Engineer: The target is a cadherin domain of human Cadherin-23: GITYYMERILEGATPGTTLIAVAAVDPDKGLNGLVTYTLLDLVPPGYVQLEDSSAGKVIANRTVDYEEVHWLNFTVRASDNGSPPRAAEIPVYLEIVDINDNNPIF

The starting binder is a nanobody: QLQLVESGGGLVQAGGSLRLSCTASGSTSGMGWFRQGPGKEREFVAVIRVRSGETYYVDSVKGRFTISRDNAKNTLYLQMNSLKSEDTAVYYCAASTGDSELLFQYWGKGTRVTVSS

In silico complex, binder last:
Amino acid sequence: GITYYMERILEGATPGTTLIAVAAVDPDKGLNGLVTYTLLDLVPPGYVQLEDSSAGKVIANRTVDYEEVHWLNFTVRASDNGSPPRAAEIPVYLEIVDINDNNPIF
Amino acid sequence: QLQLVESGGGLVQAGGSLRLSCTASGSTSGMGWFRQGPGKEREFVAVIRVRSGETYYVDSVKGRFTISRDNAKNTLYLQMNSLKSEDTAVYYCAASTGDSELLFQYWGKGTRVTVSS
């Protein structure tokens, strides 16, 4: 079966802010750390990107504003470089939470 | 949301031992330890598939570190023996859910291990 990762993210993240991180471990031998990550099925597009393709750190590409978006949906794909390559995917659903201006943030 | 809470870090002399613990608030399909040393990227240390019990280690810790899990307590352990200064790092517990057991998306806040020479 397919599982997913869901997380709640406070709005206001600025470009470059890490939103989530995933990490894959290849149990077979070969080249340690040679897992390539990609983002698939971005809805909406333009809000998130990988910091780089060799790490599963997903960063904000633009300010995440609750007034514009309530959910950021995408799939993280981790692929080894084997022949044939093996891949694992996890759908991610980030719920954007409105900042409550009347409540203190501790 | 799955929460992971680590404990057991501290200061230890080279050659010493520490045991790290991590308790998960819910079901997991994989668990593991990653670490981040000063000025370095996070690297995997040891991981375990929950259902089969299979374990995998980064080469630099083989023979010195042992990962294990108590299913009844939903608690992951890392026994670290023969510690070296290069083992100094913040150690993070990680967990996965679902079919992709070694694709980790949940992280603890980390516990600091400092190995003095």
């Amino acid at each position: 079966g397919i599982t997913y990762y869901m997380e709640r993210i406070l709005e206001g993240a600025t470009p470059g802010t890490t939103l989530i991180a995933v990490a894959a471990v290849d149990p077979d031998k070969g080249l340690n750390g040679l897992v390539t990550y990609t983002l698939l099925d971005l809805v909406p597009p333009g809000y998130v990107q990988l910091e780089d393709s060799s790490a599963g750190k997903v960063i904000a590409n633009r300010t995440v504003d609750y007034e514009e978006v309530h959910w950021l949906n995408f799939t993280v794909r981790a692929s080894d470089n084997g022949s044939p390559p093996r891949a694992a995917e996890i759908p991610v659903y980030l719920e954007i939470v409105d900042i409550n201006d009347n409540n203190p943030i501790f | 949301q799955l929460q992971l809470v680590e404990s057991g870090g501290g200061l230890v002399q080279a050659g010493g031992s520490l045991r790290l613990s991590c308790t998960a608030s819910g079901s997991t399909s994989g668990m593991g330890w990653f670490r981040q040393g000063p000025g370095k990227e996070r690297e995997f240390v040891a991981v375990i598939r929950v259902r089969s019990g299979e374990t995998y280690y980064v080469d630099s810790v083989k023979g010195r570190f042992t990962i294990s899990r108590d299913n009844a307590k939903n608690t992951l352990y890392l026994q670290m023996n023969s510690l070296k200064s290069e083992d100094t790092a913040v150690y993070y517990c990680a967990a996965s859910t679902g079919d992709s057991e070694l694709l980790f998306q949940y992280w603890g806040k980390g516990t600091r291990v400092t190995v003095s020479s």

Where does it sit?

Analyst: It lies along the target's strands around Tyr5, Ala21 to Val25, and Ala88 to Ile90, and reaches the N-terminal loop. In the binder's CDR3 loop, Leu102 and Phe104 form backbone hydrogen bonds with target Val25 and Ala23. Binder Phe34, Phe44, Val47 and Tyr56 cover target Ala23, Val25 and Pro27. Numbering is sequential along each chain, with no antibody scheme. All structures and outcomes here are computed predictions, untested by experiment.

Engineer: What does Gly98Ile do in CDR3?

Analyst: The glycine only grazes target Thr3. The variant is predicted to bind slightly better and becomes the parent sequence, the base for further edits. Isoleucine rests against target Ile2, Thr3 and Ile90, probably burying nonpolar surface that glycine leaves open.

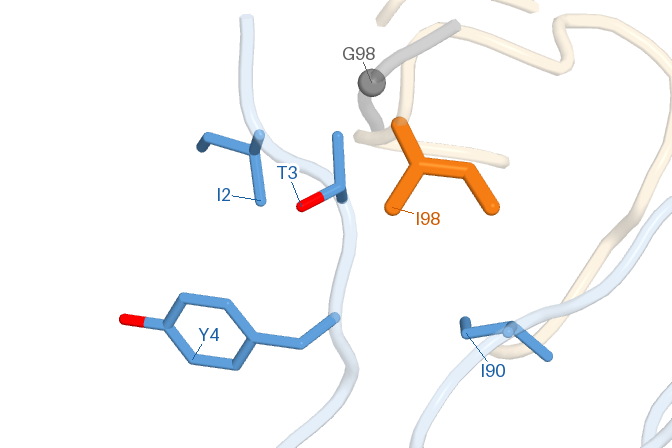
Gly98Ile, with the old residue in gray, the new one in orange, and target Ile2, Thr3, Tyr4 and Ile90 in blue. The close-ups each come from a single predicted structure, whose polar contacts are dashed; the discussion ignores those that don't recur across predictions.

Engineer: And Thr97Glu + Asp99Ile, on either side of it?

Analyst: Binder Thr97 brushes target Ile2, and binder Asp99 pairs with that residue's backbone. The calculation strongly disfavors the variant, so it is dropped. Both new residues make backbone hydrogen bonds to target Ile2, while binder Ile98 loses target Thr3 and binder Gln105 loses target Ile90. A charged glutamate against a nonpolar residue may be costly, but this variant cannot separate the edits.

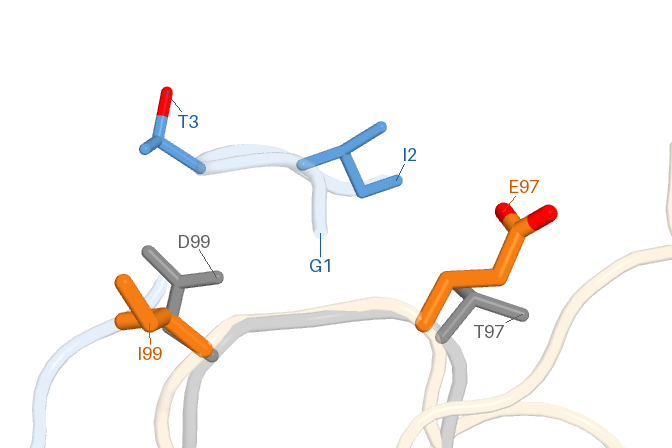
Thr97Glu + Asp99Ile beside target Gly1, Ile2 and Thr3.

Engineer: How does Leu103Ile fare?

Analyst: The leucine nestles among target Val22, Ala24, Ala88 and Ile90. The variant is inferior by the score, and leucine stays. Isoleucine only skims target Ala23, Ala24, Ala88 and Ile90. It branches closer to the backbone, a shape that probably suits this hydrophobic patch less well.

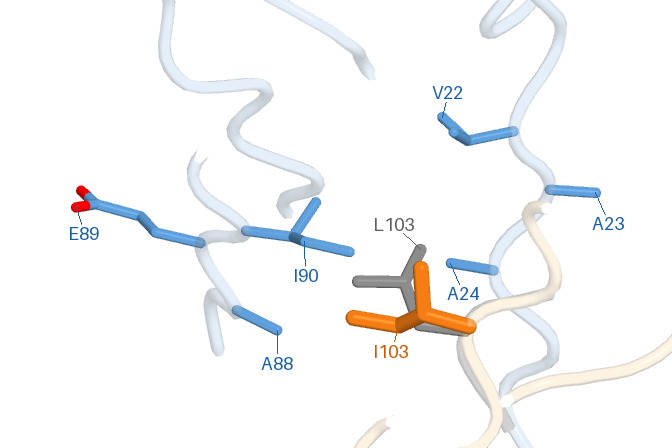
Leu103Ile among target Val22, Ala24, Ala88 and Ile90.

Engineer: What about Gln105Thr?

Analyst: The glutamine lies against target Tyr5 and Ile90. Predicted binding is about the same, so the parent sequence stands. Threonine keeps target Tyr5 and exchanges Ile90 for Val22, which may be an even trade.

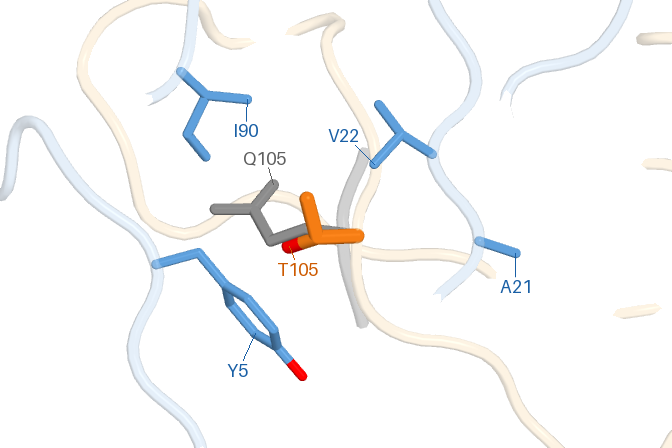
Gln105Thr with target Tyr5, Ala21, Val22 and Ile90.

Engineer: What happens with Asp99Gly?

Analyst: The aspartate has its backbone hydrogen bond to target Ile2. The calculation sees little difference, and the edit is not kept. Glycine loses that bond and just brushes target Thr3, while binder Ile98 slips off target Ile2. These contacts with the target's N-terminus seem to contribute little.

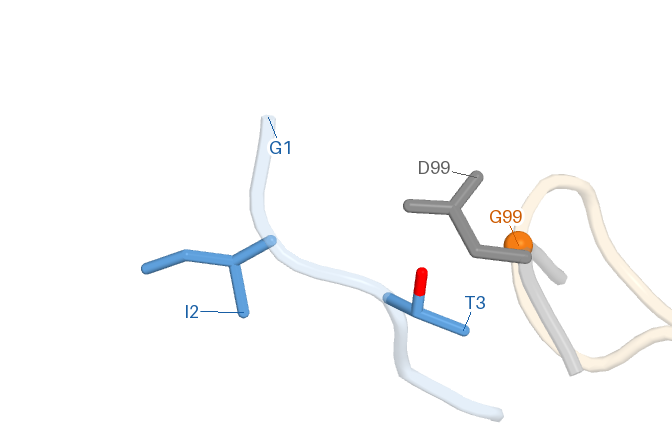
Asp99Gly near target Gly1, Ile2 and Thr3.

Engineer: And Leu103Met?

Analyst: The leucine again starts among target Val22, Ala24, Ala88 and Ile90. The variant is level by the score, leaving the parent sequence as it is. Methionine holds all of those contacts except Val22. It is flexible and, like leucine, unbranched at the beta carbon, which may be why it substitutes better than isoleucine.

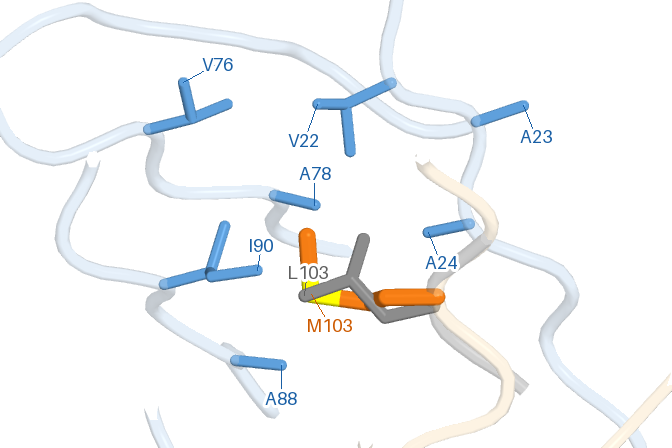
Leu103Met among target Val22, Ala24, Ala78, Ala88 and Ile90.

Engineer: What comes of Ile98Gly + Leu103Ile?

Analyst: Binder Ile98 touches target Ile2, Thr3 and Ile90, and binder Leu103 fills the neighboring hydrophobic patch. The variant is predicted to bind worse and is set aside. Glycine is left grazing target Thr3. This time isoleucine does settle against target Ala24, Ala88 and Ile90, so loose packing there is not the whole explanation. Each residue is the less favored choice in the earlier single edits, and both may contribute.

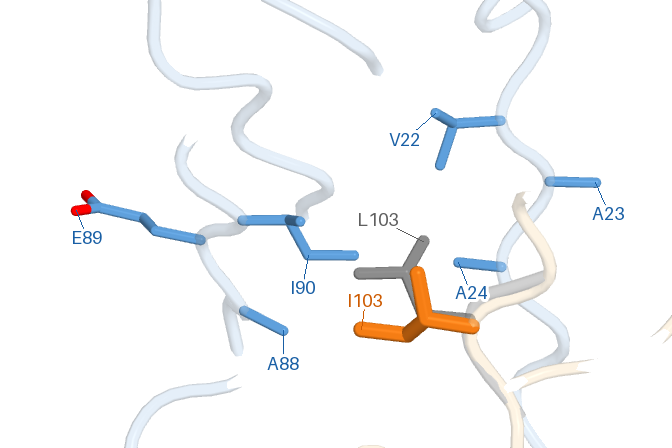
The Leu103Ile edit of this pair, with target Val22, Ala24, Ala88 and Ile90.

Engineer: What does Arg49Val do, over in CDR2?

Analyst: The arginine makes only glancing contact with target Pro27. The calculation slightly favors the variant, which becomes the parent sequence. Valine has no consistent contact with the target, so the contacts do not explain the gain.

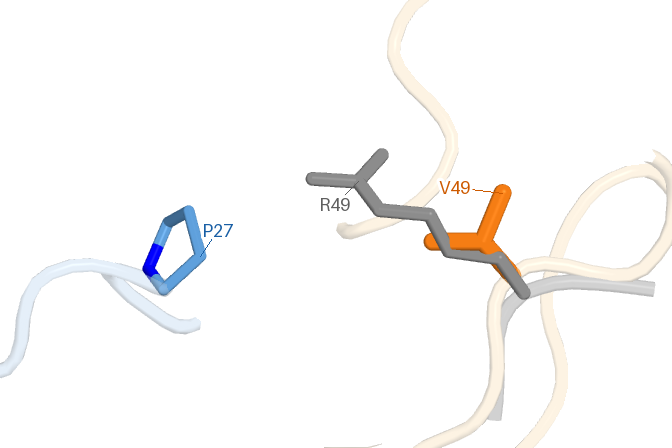
Arg49Val near target Pro27.

Engineer: How about Thr97Leu?

Analyst: The threonine is just within reach of target Ile2. By the score this variant is inferior, and threonine remains. Leucine makes fuller contact with target Ile2, so added contact alone is not enough. A larger side chain here may disturb how CDR3 sits, which would also fit the variant containing Thr97Glu.

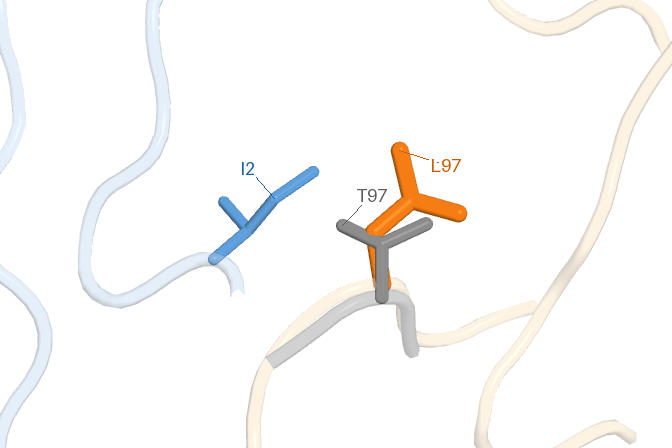
Thr97Leu beside target Ile2.

Engineer: And Gln105His + Tyr106Val?

Analyst: Both old residues lean on target Tyr5, and the glutamine also meets target Ile90. This variant is predicted to bind far better, and both edits enter the parent sequence. The new residues keep the same partners. Elsewhere, binder Ile98 gains target Tyr4, binder Leu103 gains target Glu89, and binder Asp99 adds a hydrogen bond to the backbone of target Ile2. The pair may help the whole loop seat more closely, though neither edit can be credited alone.

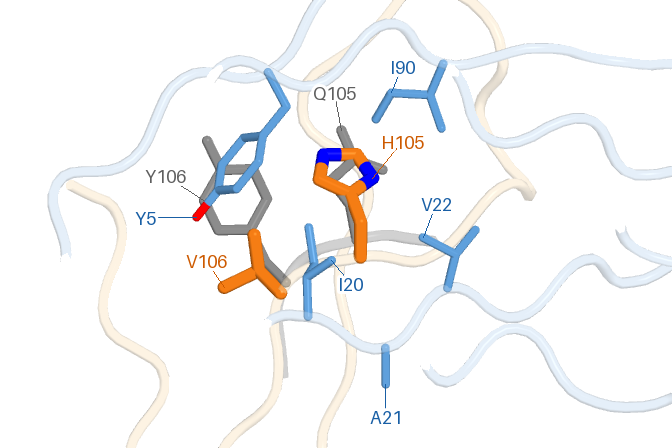
Gln105His + Tyr106Val with target Tyr5, Ile20, Ala21, Val22 and Ile90.

Engineer: What is the effect of Ile98Phe?

Analyst: The isoleucine now contacts target Ile2, Thr3, Tyr4 and Ile90. The variant is heavily disfavored by the calculation and is discarded. Phenylalanine keeps target Ile2 and Ile90 but swaps Thr3 and Tyr4 for Tyr5. Binder Asp99 loses its hydrogen bonds to target Ile2, and binder Leu103 loses target Ala88. The ring is probably too bulky for a space that isoleucine fills and glycine leaves empty.

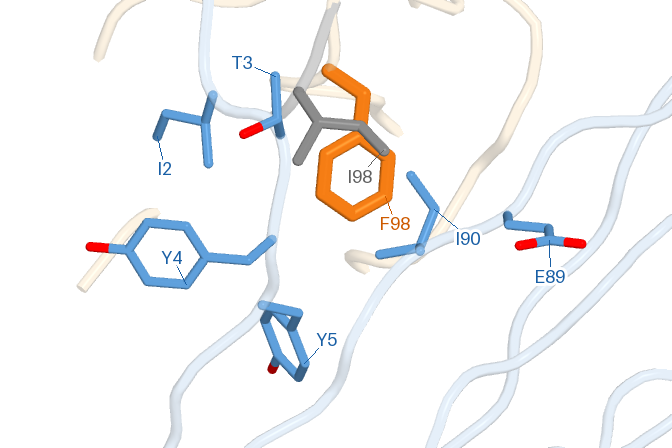
Ile98Phe among target Ile2, Thr3, Tyr4, Tyr5 and Ile90.

Engineer: What about Asp99Ile by itself?

Analyst: The aspartate touches target Gly1 and bonds to the backbone of target Ile2 through both its backbone and its side chain. Predicted binding hardly changes, and the parent sequence is retained. Isoleucine keeps the backbone bond and lies along target Gly1, Ile2 and Thr3. This suggests that Thr97Glu is the costly half of Thr97Glu + Asp99Ile, although the parent sequences differ.

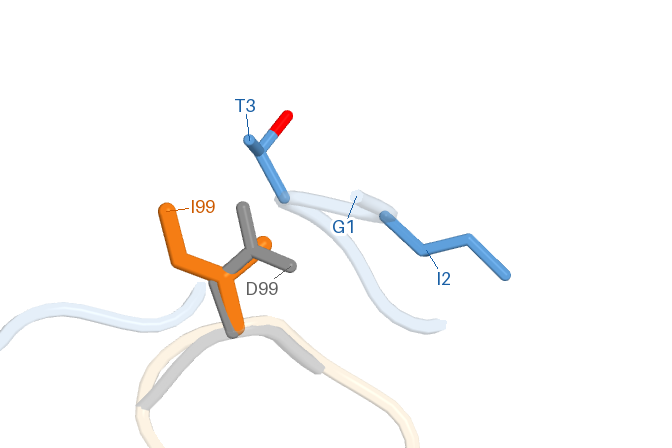
Asp99Ile alongside target Gly1, Ile2 and Thr3.

Engineer: And Asp99Ser?

Analyst: It replaces the same aspartate at target Gly1 and Ile2. The calculation has no real preference, so aspartate stays. Serine retains only the backbone bond to target Ile2. With glycine and isoleucine also tolerated, this side chain appears to matter little.

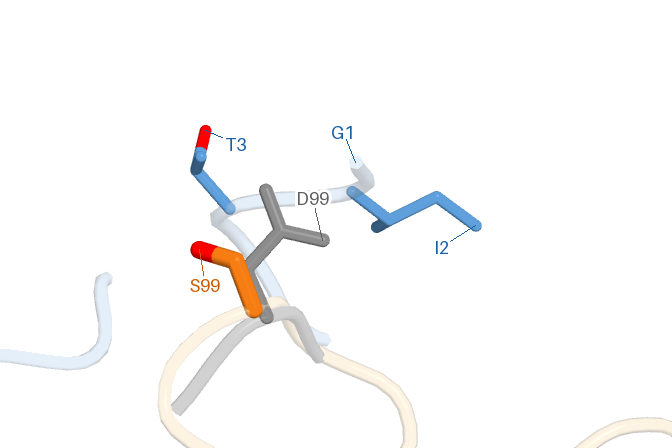
Asp99Ser next to target Gly1, Ile2 and Thr3.

Engineer: How does Leu102Trp turn out?

Analyst: The leucine pairs with the backbone of target Val25 and covers target Val25 and Pro27. The variant is predicted to bind worse and is not carried forward. Tryptophan keeps those contacts and adds target Ala24 and Ala88, so the contacts show no obvious cause. It might crowd the patch that binder Leu103 already occupies.

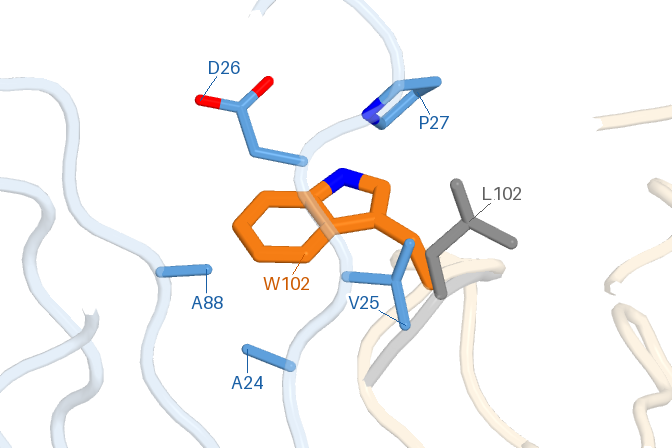
Leu102Trp with target Ala24, Val25, Pro27 and Ala88.

Engineer: What happens with Ile98Gly + Leu102Ile?

Analyst: Binder Ile98 sits against target Ile2, Thr3, Tyr4 and Ile90, and binder Leu102 against target Val25 and Pro27. The variant is far inferior by the score, and neither edit is kept. The new isoleucine preserves leucine's contacts and adds target Ala88, but glycine scarcely reaches target Thr3. The binder shifts position, its Phe44 leaving target Val25 and its Asp99 losing target Gly1 and the backbone pairing with target Ile2. Removing the side chain at 98 may unseat the loop, but Leu102Ile could share the blame.

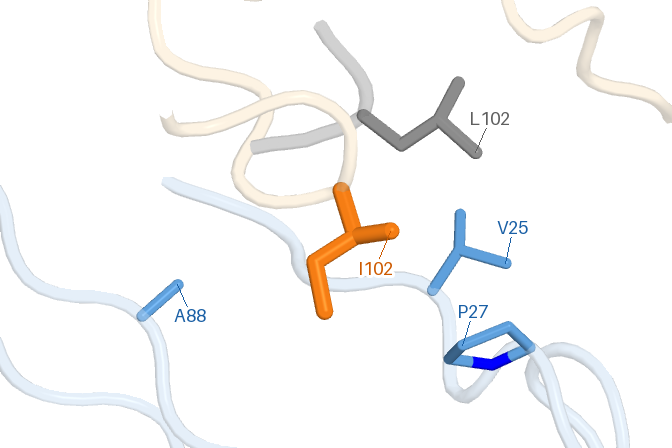
The Leu102Ile edit of this pair, with target Val25, Pro27 and Ala88.

Engineer: Which design comes out best overall?

Analyst: The one carrying Arg49Val + Gly98Ile + Gln105His + Tyr106Val: QLQLVESGGGLVQAGGSLRLSCTASGSTSGMGWFRQGPGKEREFVAVIVVRSGETYYVDSVKGRFTISRDNAKNTLYLQMNSLKSEDTAVYYCAASTIDSELLFHVWGKGTRVTVSS

It is predicted to bind far better than the starting nanobody, and its interface is modelled with confidence.

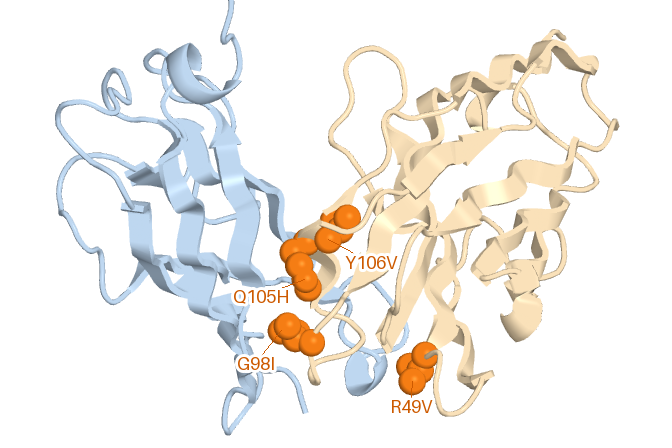
The final complex, with the target in pale blue, the binder in pale orange, and side chains that differ from the start as orange spheres.

Engineer: So what does this target want from a binder?

Analyst: The predictions favor a CDR3 that pairs with the target's backbone at Ala23 and Val25 and lays moderately sized hydrophobic side chains beside it. Binder Phe34, Phe44, Val47, Tyr56 and Trp107 cover the stretch from target Ala21 to Pro27, though no variant probes them.

At binder position 98, between target Ile2 and Ile90, isoleucine is favored slightly over glycine and strongly over phenylalanine. Position 103 takes leucine or methionine against target Ala24, Ala88 and Ile90, and position 102 does best with leucine over target Val25 and Pro27. Histidine at 105 with valine at 106, both on target Tyr5, gives the largest predicted gain. Position 99 is permissive, and valine has a small edge over arginine at 49.

The calculation argues against large aromatic rings at binder positions 98 and 102, isoleucine at 103, and leucine or probably glutamate at 97. On this surface it appears to reward side chains of the right shape more than added bulk or extra contacts.